How does a small protein hold on to a surface that mixes greasy side chains, charged groups and exposed backbone? It has to cover the nonpolar parts while finding partners for any polar groups it takes away from water. That was the problem posed by the small subunit of nitrite reductase (NADH) from Actinomycetes, here paired with an 87-residue minibinder. All the structures and binding effects below came from computation, not from experiment.

Target sequence: MKITPGEGAVDWIRVCALDAVPRDGAVAVLVGDAQVTVVRLADDTLYAVSHRDPVSGANVMARGIVGSATVDGVEVPTITSPMFKQVYDLRDGRCLTDRGAVLATWEVRLHGGDVEIGPTRVGAGSATAADGPTDTEVATTS

Starting binder: MSPLEKFKELFSKLFPVFSDSAEIYELLAKDAIKSDYNYMKEHIKKNKKELSKEDIKESKKVHKEFVKRNNKIIKEKLKELREKENQ

This is the structural model for those sequences.
């Protein structure tokens, strides 16, 4: 009854056609109760991040500037919040300009011309790199 | 860039929201209006020292004009989506 082949597959949520997302741009969509920004790079690489900027608390990330930054000699894709100029790594949501801020991320894919997003937030810092967004010195607000 | 110019830049773009559902589009669009209002309040508060009384008045005017334009676009889009749902 609840156990079906679909239970072993991710329940992808179709949110839009690829053409609805401008290249080097973004749009906001709804995934469950979450507002999610879908970002499309010039090469059609897709990212899905929270529409809520964790620094400002405002749902503005789809208005952000898509770009790149060099981090430790590696070029990474970024989105910059229009509010306070916080720059986020699109791959894992870490903030490059404020170590305490993290932008939530979702799984995203292109399937049959459609953008699909996983139903479960995968959280910031899903990457396991040793020098990831983990920062133990950010406990000053407790 | 001056605080007023940063404010105008943000409001130069339309709401970048998407849905094929009128209900979901309306939810996202209403939240965008709320976020724009909250942004205007925070922008004025954070830049109090650099904004003259005239700059504050202009910021409120720019926000009001932007909201009026976007409400018209949102209304038209909602009508379009609702018509599609009734077909």
């Amino acid at each position: 009854m609840k156990i079906t082949p679909g239970e072993g597959a991710v329940d992808w949520i179709r949110v839009c056609a690829l053409d609805a997302v401008p290249r080097d741009g973004a749009v906001a969509v709804l995934v469950g109760d979450a507002q999610v920004t879908v970002v499309r790079l010039a090469d059609d690489t897709l990212y899905a991040v929270s529409h809520r900027d964790p620094v400002s608390g405002a749902n503005v990330m789809a208005r952000g500037i898509v770009g790149s930054a060099t981090v430790d000699g590696v070029e990474v894709p970024t989105i910059t919040s229009p509010m306070f100029k916080q720059v986020y790594d699109l791959r894992d949501g870490r903030c490059l300009t404020d170590r305490g801020a993290v932008l939530a991320t979702w799984e995203v894919r292109l399937h049959g011309g459609d953008v699909e997003i996983g139903p479960t937030r995968v959280g910031a810092g899903s990457a396991t790199a040793a020098d990831g967004p983990t920062d133990t010195e950010v406990a000053t607000t407790s | 860039m001056s605080p007023l110019e940063k404010f105008k830049e943000l409001f130069s773009k339309l709401f970048p929201v998407f849905s094929d559902s009128a209900e979901i589009y309306e939810l996202l669009a209403k939240d965008a209006i709320k976020s724009d209002y909250n942004y205007m309040k925070e922008h004025i508060k954070k830049n109090k020292k650099e904004l003259s009384k005239e700059d504050i008045k202009e910021s409120k005017k720019v926000h009001k004009e932007f909201v009026k334009r976007n409400n018209k676009i949102i209304k038209e889009k909602l009508k379009e989506l609702r018509e599609k749902e009734n077909q």

Each round made substitutions in the template, meaning the best design up to that point.

## Round 1: L10Y

The L10Y variant's predicted affinity rose far above that of the starting design. In the binder's first helix, leucine had rested against target R63 and P82. Tyrosine kept those contacts and hydrogen-bonded to R63 through both side chain and backbone, while binder S35 and E42 picked up target N59 and M83. An aromatic ring with a polar tip plausibly suited this arginine and proline pair. The variant became the template.

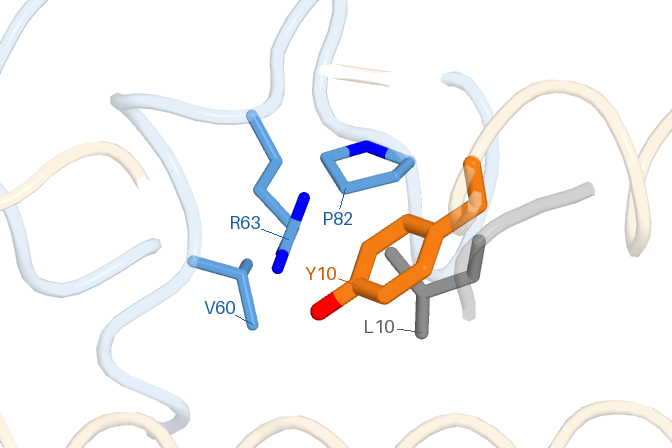
L10Y beside target V60, R63 and P82, with the old side chain in gray, the new one in orange and target residues in blue. Each close-up shows one of several predicted models, with close polar atoms joined by dashes; the text follows the consensus of the predictions, so the two can differ.

## Round 2: Y10E

Binding after Y10E was predicted to be much weaker. Glutamate formed a salt bridge with target R63 but gave up tyrosine's hydrogen bonds and its contact with target P82. Pairing charges apparently could not replace the ring, and the template kept Y10.

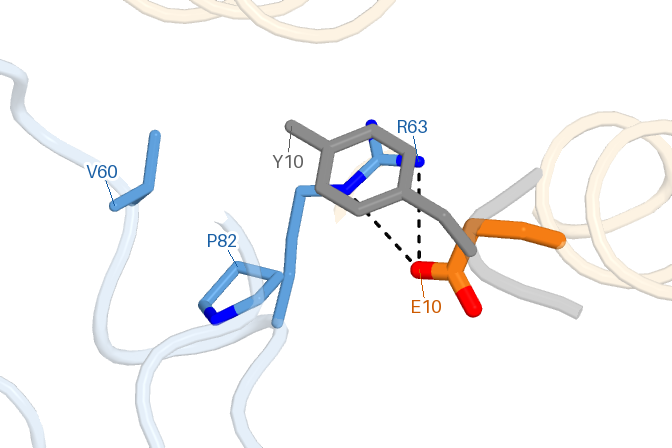
Y10E with target V60, R63 and P82.

## Round 3: Y10T and P16S

With Y10T and P16S, the complex was expected to be far less stable. Threonine touched target P82 and M83 but no longer lay against R63. In the binder's loop, serine kept the backbone hydrogen bond to target A28 and added one to A26, yet lost proline's packing against A62 and R63. Either loss of packing could have outweighed the new polar contacts.

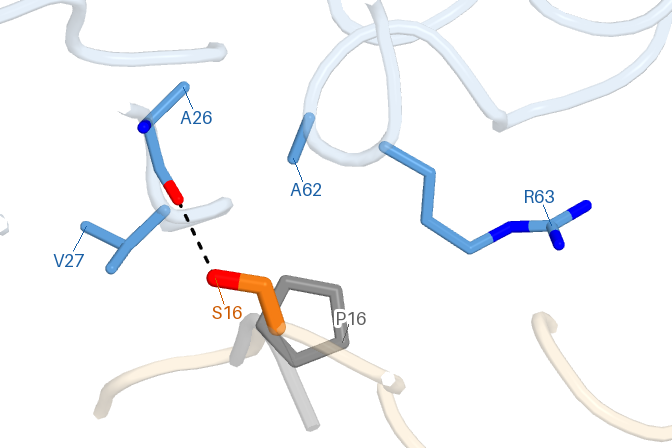
P16S with target A26, V27, A62 and R63.

## Round 4: F18L

Once F18L was made, the modeled binder gripped more loosely than the template. This loop residue still met target C16 and A20, kept its backbone bond to A28 and even reached V27. The contacts alone did not explain the decline, though the larger, flat ring may have filled the space better.

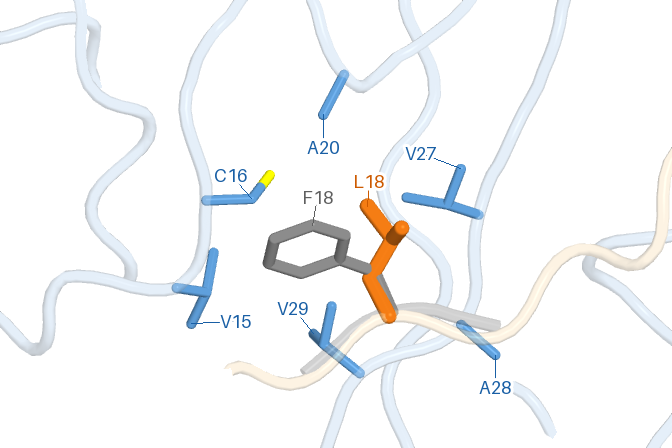
F18L among target V15, C16, A20, V27, A28 and V29.

## Round 5: N38G and K46Y

Modeling suggested that, upon N38G and K46Y, the binder retained about the same affinity. Both positions lay in its second helix. Residue 38 only grazed the target before and after, while tyrosine lost the contact lysine had made with target F84. Neither original side chain seemed essential, but the template stayed unchanged.

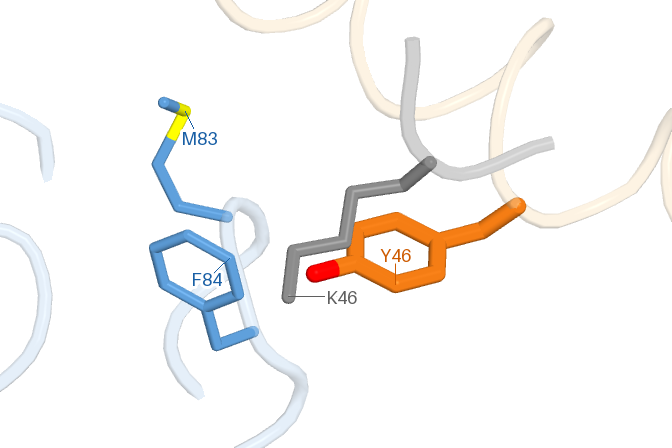
K46Y near target M83 and F84.

## Round 6: L28W

The L28W variant's predicted affinity sank far below the template's. Leucine, in the second helix, had nestled against target V29 and Q35. The variant could not be placed reliably, so its contacts were unknown. Tryptophan may simply have been too bulky.

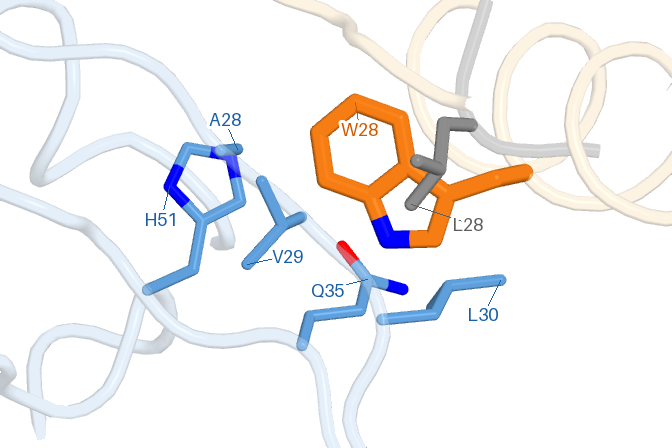
L28W with target A28, V29, L30, Q35 and H51.

## Round 7: Y39H

Computed binding after Y39H was weaker. From the second helix, histidine touched target P82 and M83 just as tyrosine had, so no lost partner accounted for the result. A smaller, more polar ring perhaps covered these nonpolar residues less well.

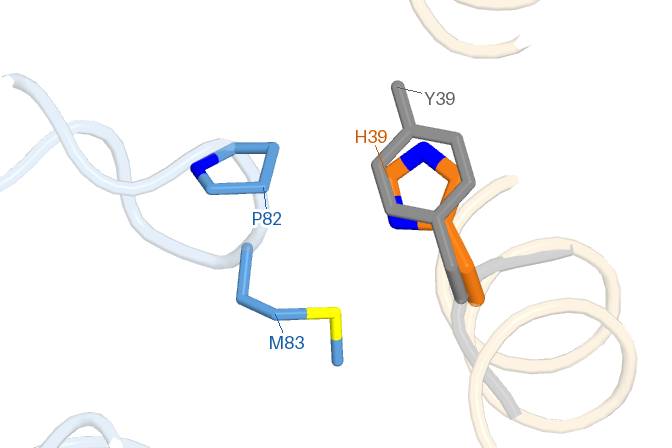
Y39H against target P82 and M83.

## Round 8: Y10L and N38I

With Y10L and N38I in the binder, the modeled complex was less stable. Leucine preserved the packing against target R63 and P82 and the backbone bond to R63, but could offer no side-chain hydrogen bond. Isoleucine found no lasting partner. Given round 1, removing tyrosine was the likelier cause.

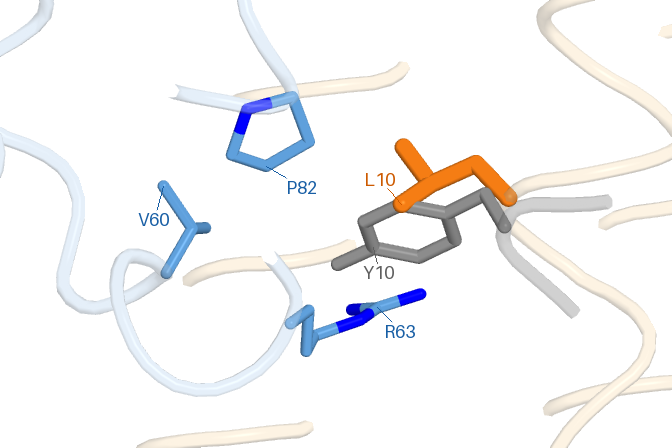
Y10L with target V60, R63 and P82.

## Round 9: K6L and D36L

Once K6L and D36L were made, the binder was predicted to hold on far more loosely. K6L removed a first-helix lysine that had leaned against the like-charged target K85. D36L erased the second helix's salt bridge to target R63, and binder Y39 and F66 also lost contacts. The broken bridge was the natural suspect, although it was never tested alone.

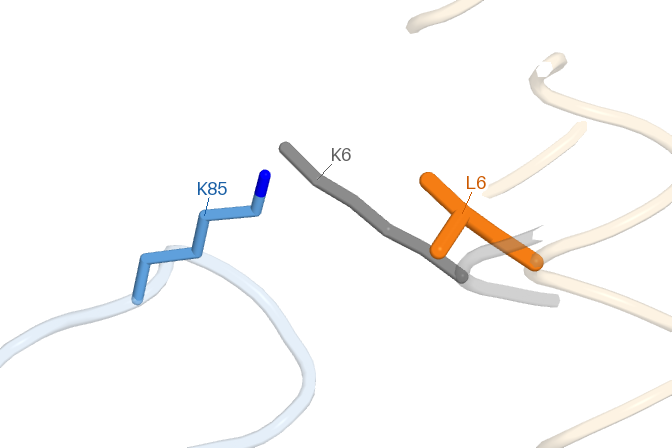
K6L near target K85.

## Round 10: P16R and L28S

Modeling suggested that P16R and L28S cost the binder much of its affinity. Proline had fitted against target A62 and R63, and leucine against target V29 and Q35. No dependable arrangement emerged for the variant. Placing an arginine near target R63 and shrinking a nonpolar side chain were both plausible liabilities.

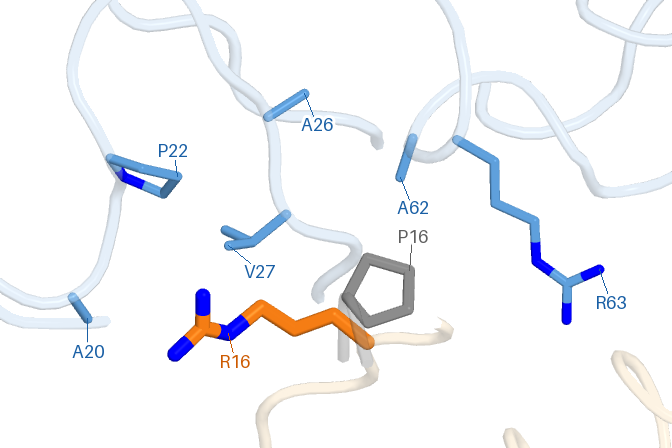
P16R with target A20, P22, A26, V27, A62 and R63.

## Round 11: Y10F and K13D

The variant with Y10F and K13D fell below the template in predicted affinity. Phenylalanine still lay against target R63 and P82 but lacked the hydroxyl that had bonded to R63. Binder S35 also lost its bond to target N59. The missing hydroxyl may have mattered, but so might the charge reversal at binder loop position 13, which only brushed the target.

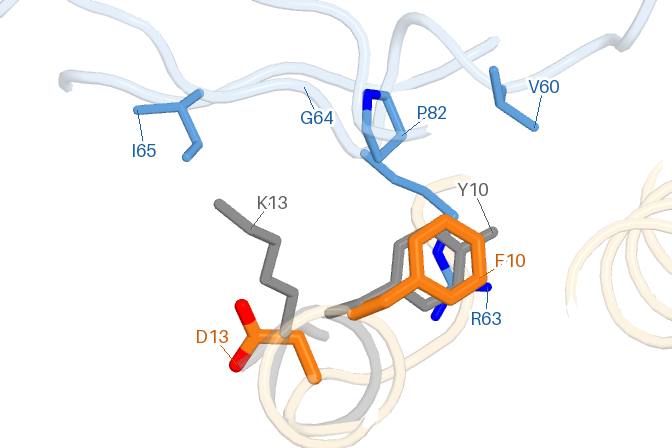
Y10F and K13D with target V60, R63, G64, I65 and P82.

## Round 12: L28F and K46L

Binding after L28F and K46L was computed to be much weaker. Phenylalanine kept target V29 and Q35 and added A28, while the new leucine let go of target F84. Since losing that contact had been tolerated in round 5, a poor fit for large rings at binder position 28 seemed more likely, echoing round 6.

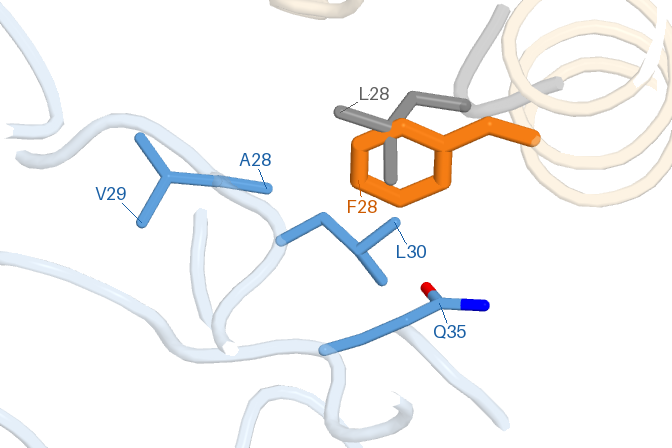
L28F with target A28, V29, L30 and Q35.

## Round 13: K13F and F18L

With K13F and F18L, the complex was expected to be far less stable. Leucine made the same contacts as in round 4, and the new phenylalanine merely skimmed target R63. The drop exceeded that for F18L alone, suggesting an added cost from K13F that the contacts did not reveal.

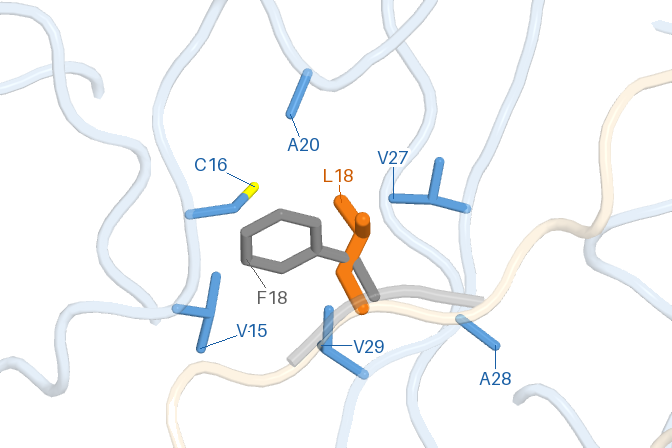
F18L beside target V15, C16, A20, V27, A28 and V29.

## Round 14: K6E and L14D

Once K6E and L14D were made, the modeled binder gripped more tightly than the template. Glutamate turned the like-charge encounter with target K85 into a salt bridge, and binder K46 gained a hydrogen bond to the backbone of target M83. Binder loop residue 14 stayed at the fringe of target R63. The new charge pair offered the simplest explanation, though it was not isolated. Both substitutions entered the template.

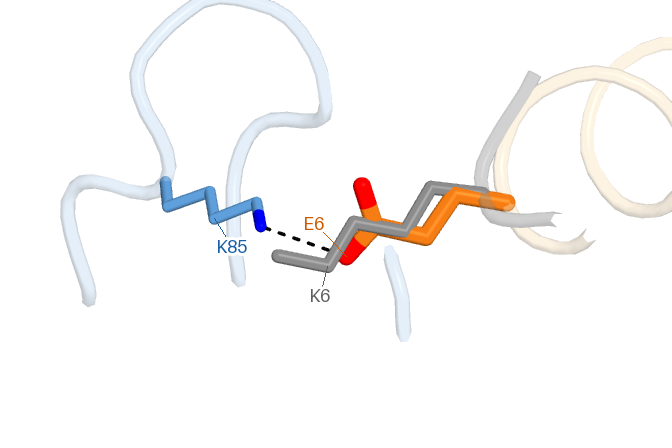
K6E near target K85.

## Round 15: F15I and K46Q

Modeling suggested that, upon F15I and K46Q, the binder gained affinity. Glutamine kept the bond to the backbone of target M83 and also settled against F84. In the binder's loop, isoleucine lightly touched target R63, where phenylalanine had by then had no consistent contact. Binder K13 gained a backbone bond to target R63, and binder E42 reached target F84. Either substitution could have helped, and both were carried forward.

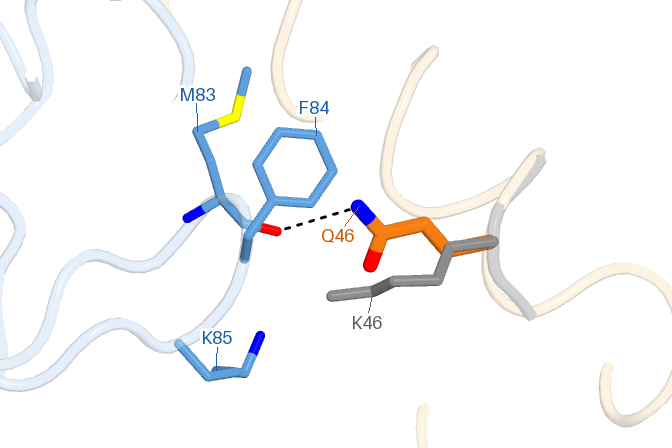
K46Q with target M83, F84 and K85.

## Round 16: Y10E and Q46E

Predicted affinity with Y10E and Q46E dropped far below the template's. Binder E10 again traded target P82 for a salt bridge to R63, while binder E46 kept target F84 but lost the bond to M83. The links from binder E6 and K13 also disappeared. Round 2 suggested that Y10E alone could explain such a fall.

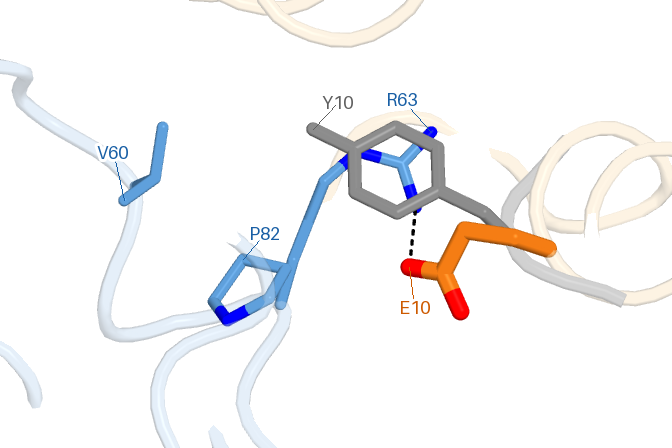
Y10E beside target V60, R63 and P82.

## Round 17: F18W and S35Y

Binding after F18W and S35Y was predicted to be about the same. Tryptophan kept phenylalanine's contacts and added target V29. In the second helix, tyrosine exchanged serine's hydrogen bond to the backbone of target N59 for packing against A58, N59 and V60. The substitutions may have been neutral or may have offset each other, and neither was kept.

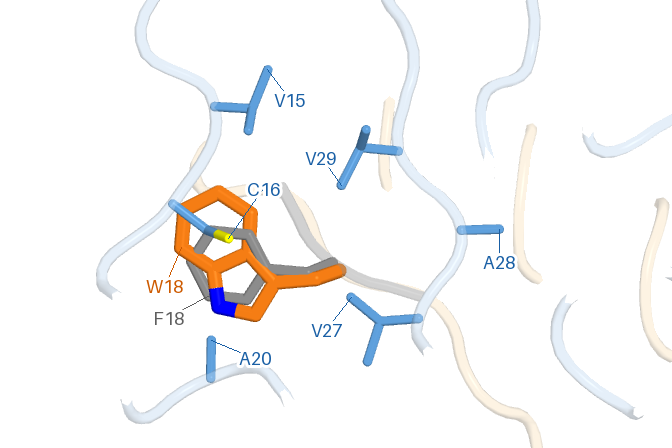
F18W among target V15, C16, A20, V27, A28 and V29.

## What the predictions favored

The best design came from round 15. It carried K6E, L10Y, L14D, F15I and K46Q, and was predicted to bind far better than the start.

Its sequence: MSPLEEFKEYFSKDIPVFSDSAEIYELLAKDAIKSDYNYMKEHIKQNKKELSKEDIKESKKVHKEFVKRNNKIIKEKLKELREKENQ

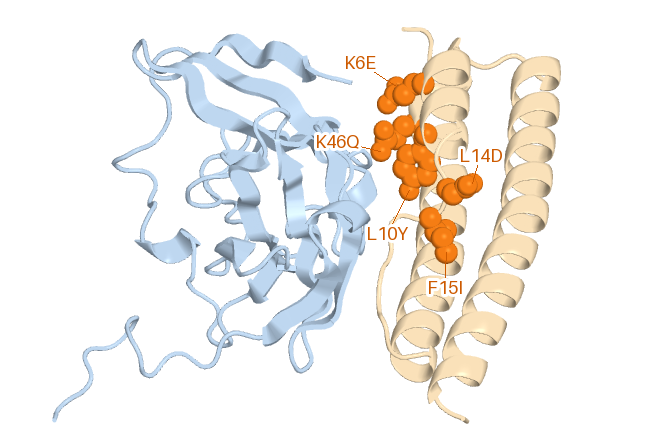
The whole final complex, with the target in pale blue, the binder in pale orange and side chains that differ from the start as orange spheres.

The predictions favored a binder that surrounded target R63, with tyrosine at position 10, proline at 16 and a salt-bridging aspartate at 36. On the nonpolar patches they preferred an aromatic ring at binder position 18, leucine at 28 and tyrosine at 39. Throughout the well-defined variants at loop positions 16 and 18, backbone hydrogen bonds to target A28 persisted. Glutamate at 6, facing target K85, and glutamine at 46, beside target M83 and F84, completed the preferred set, although the evidence for binder positions 6, 16, 36 and 46 came only from paired substitutions.

The changes to avoid, by the same predictions, were glutamate at binder position 10, large rings at 28, smaller side chains at 18 or 39, and probably removal of the acid at 36. A complementary charge appeared useful where it replaced a repulsion, and costly where it displaced a well-fitted ring.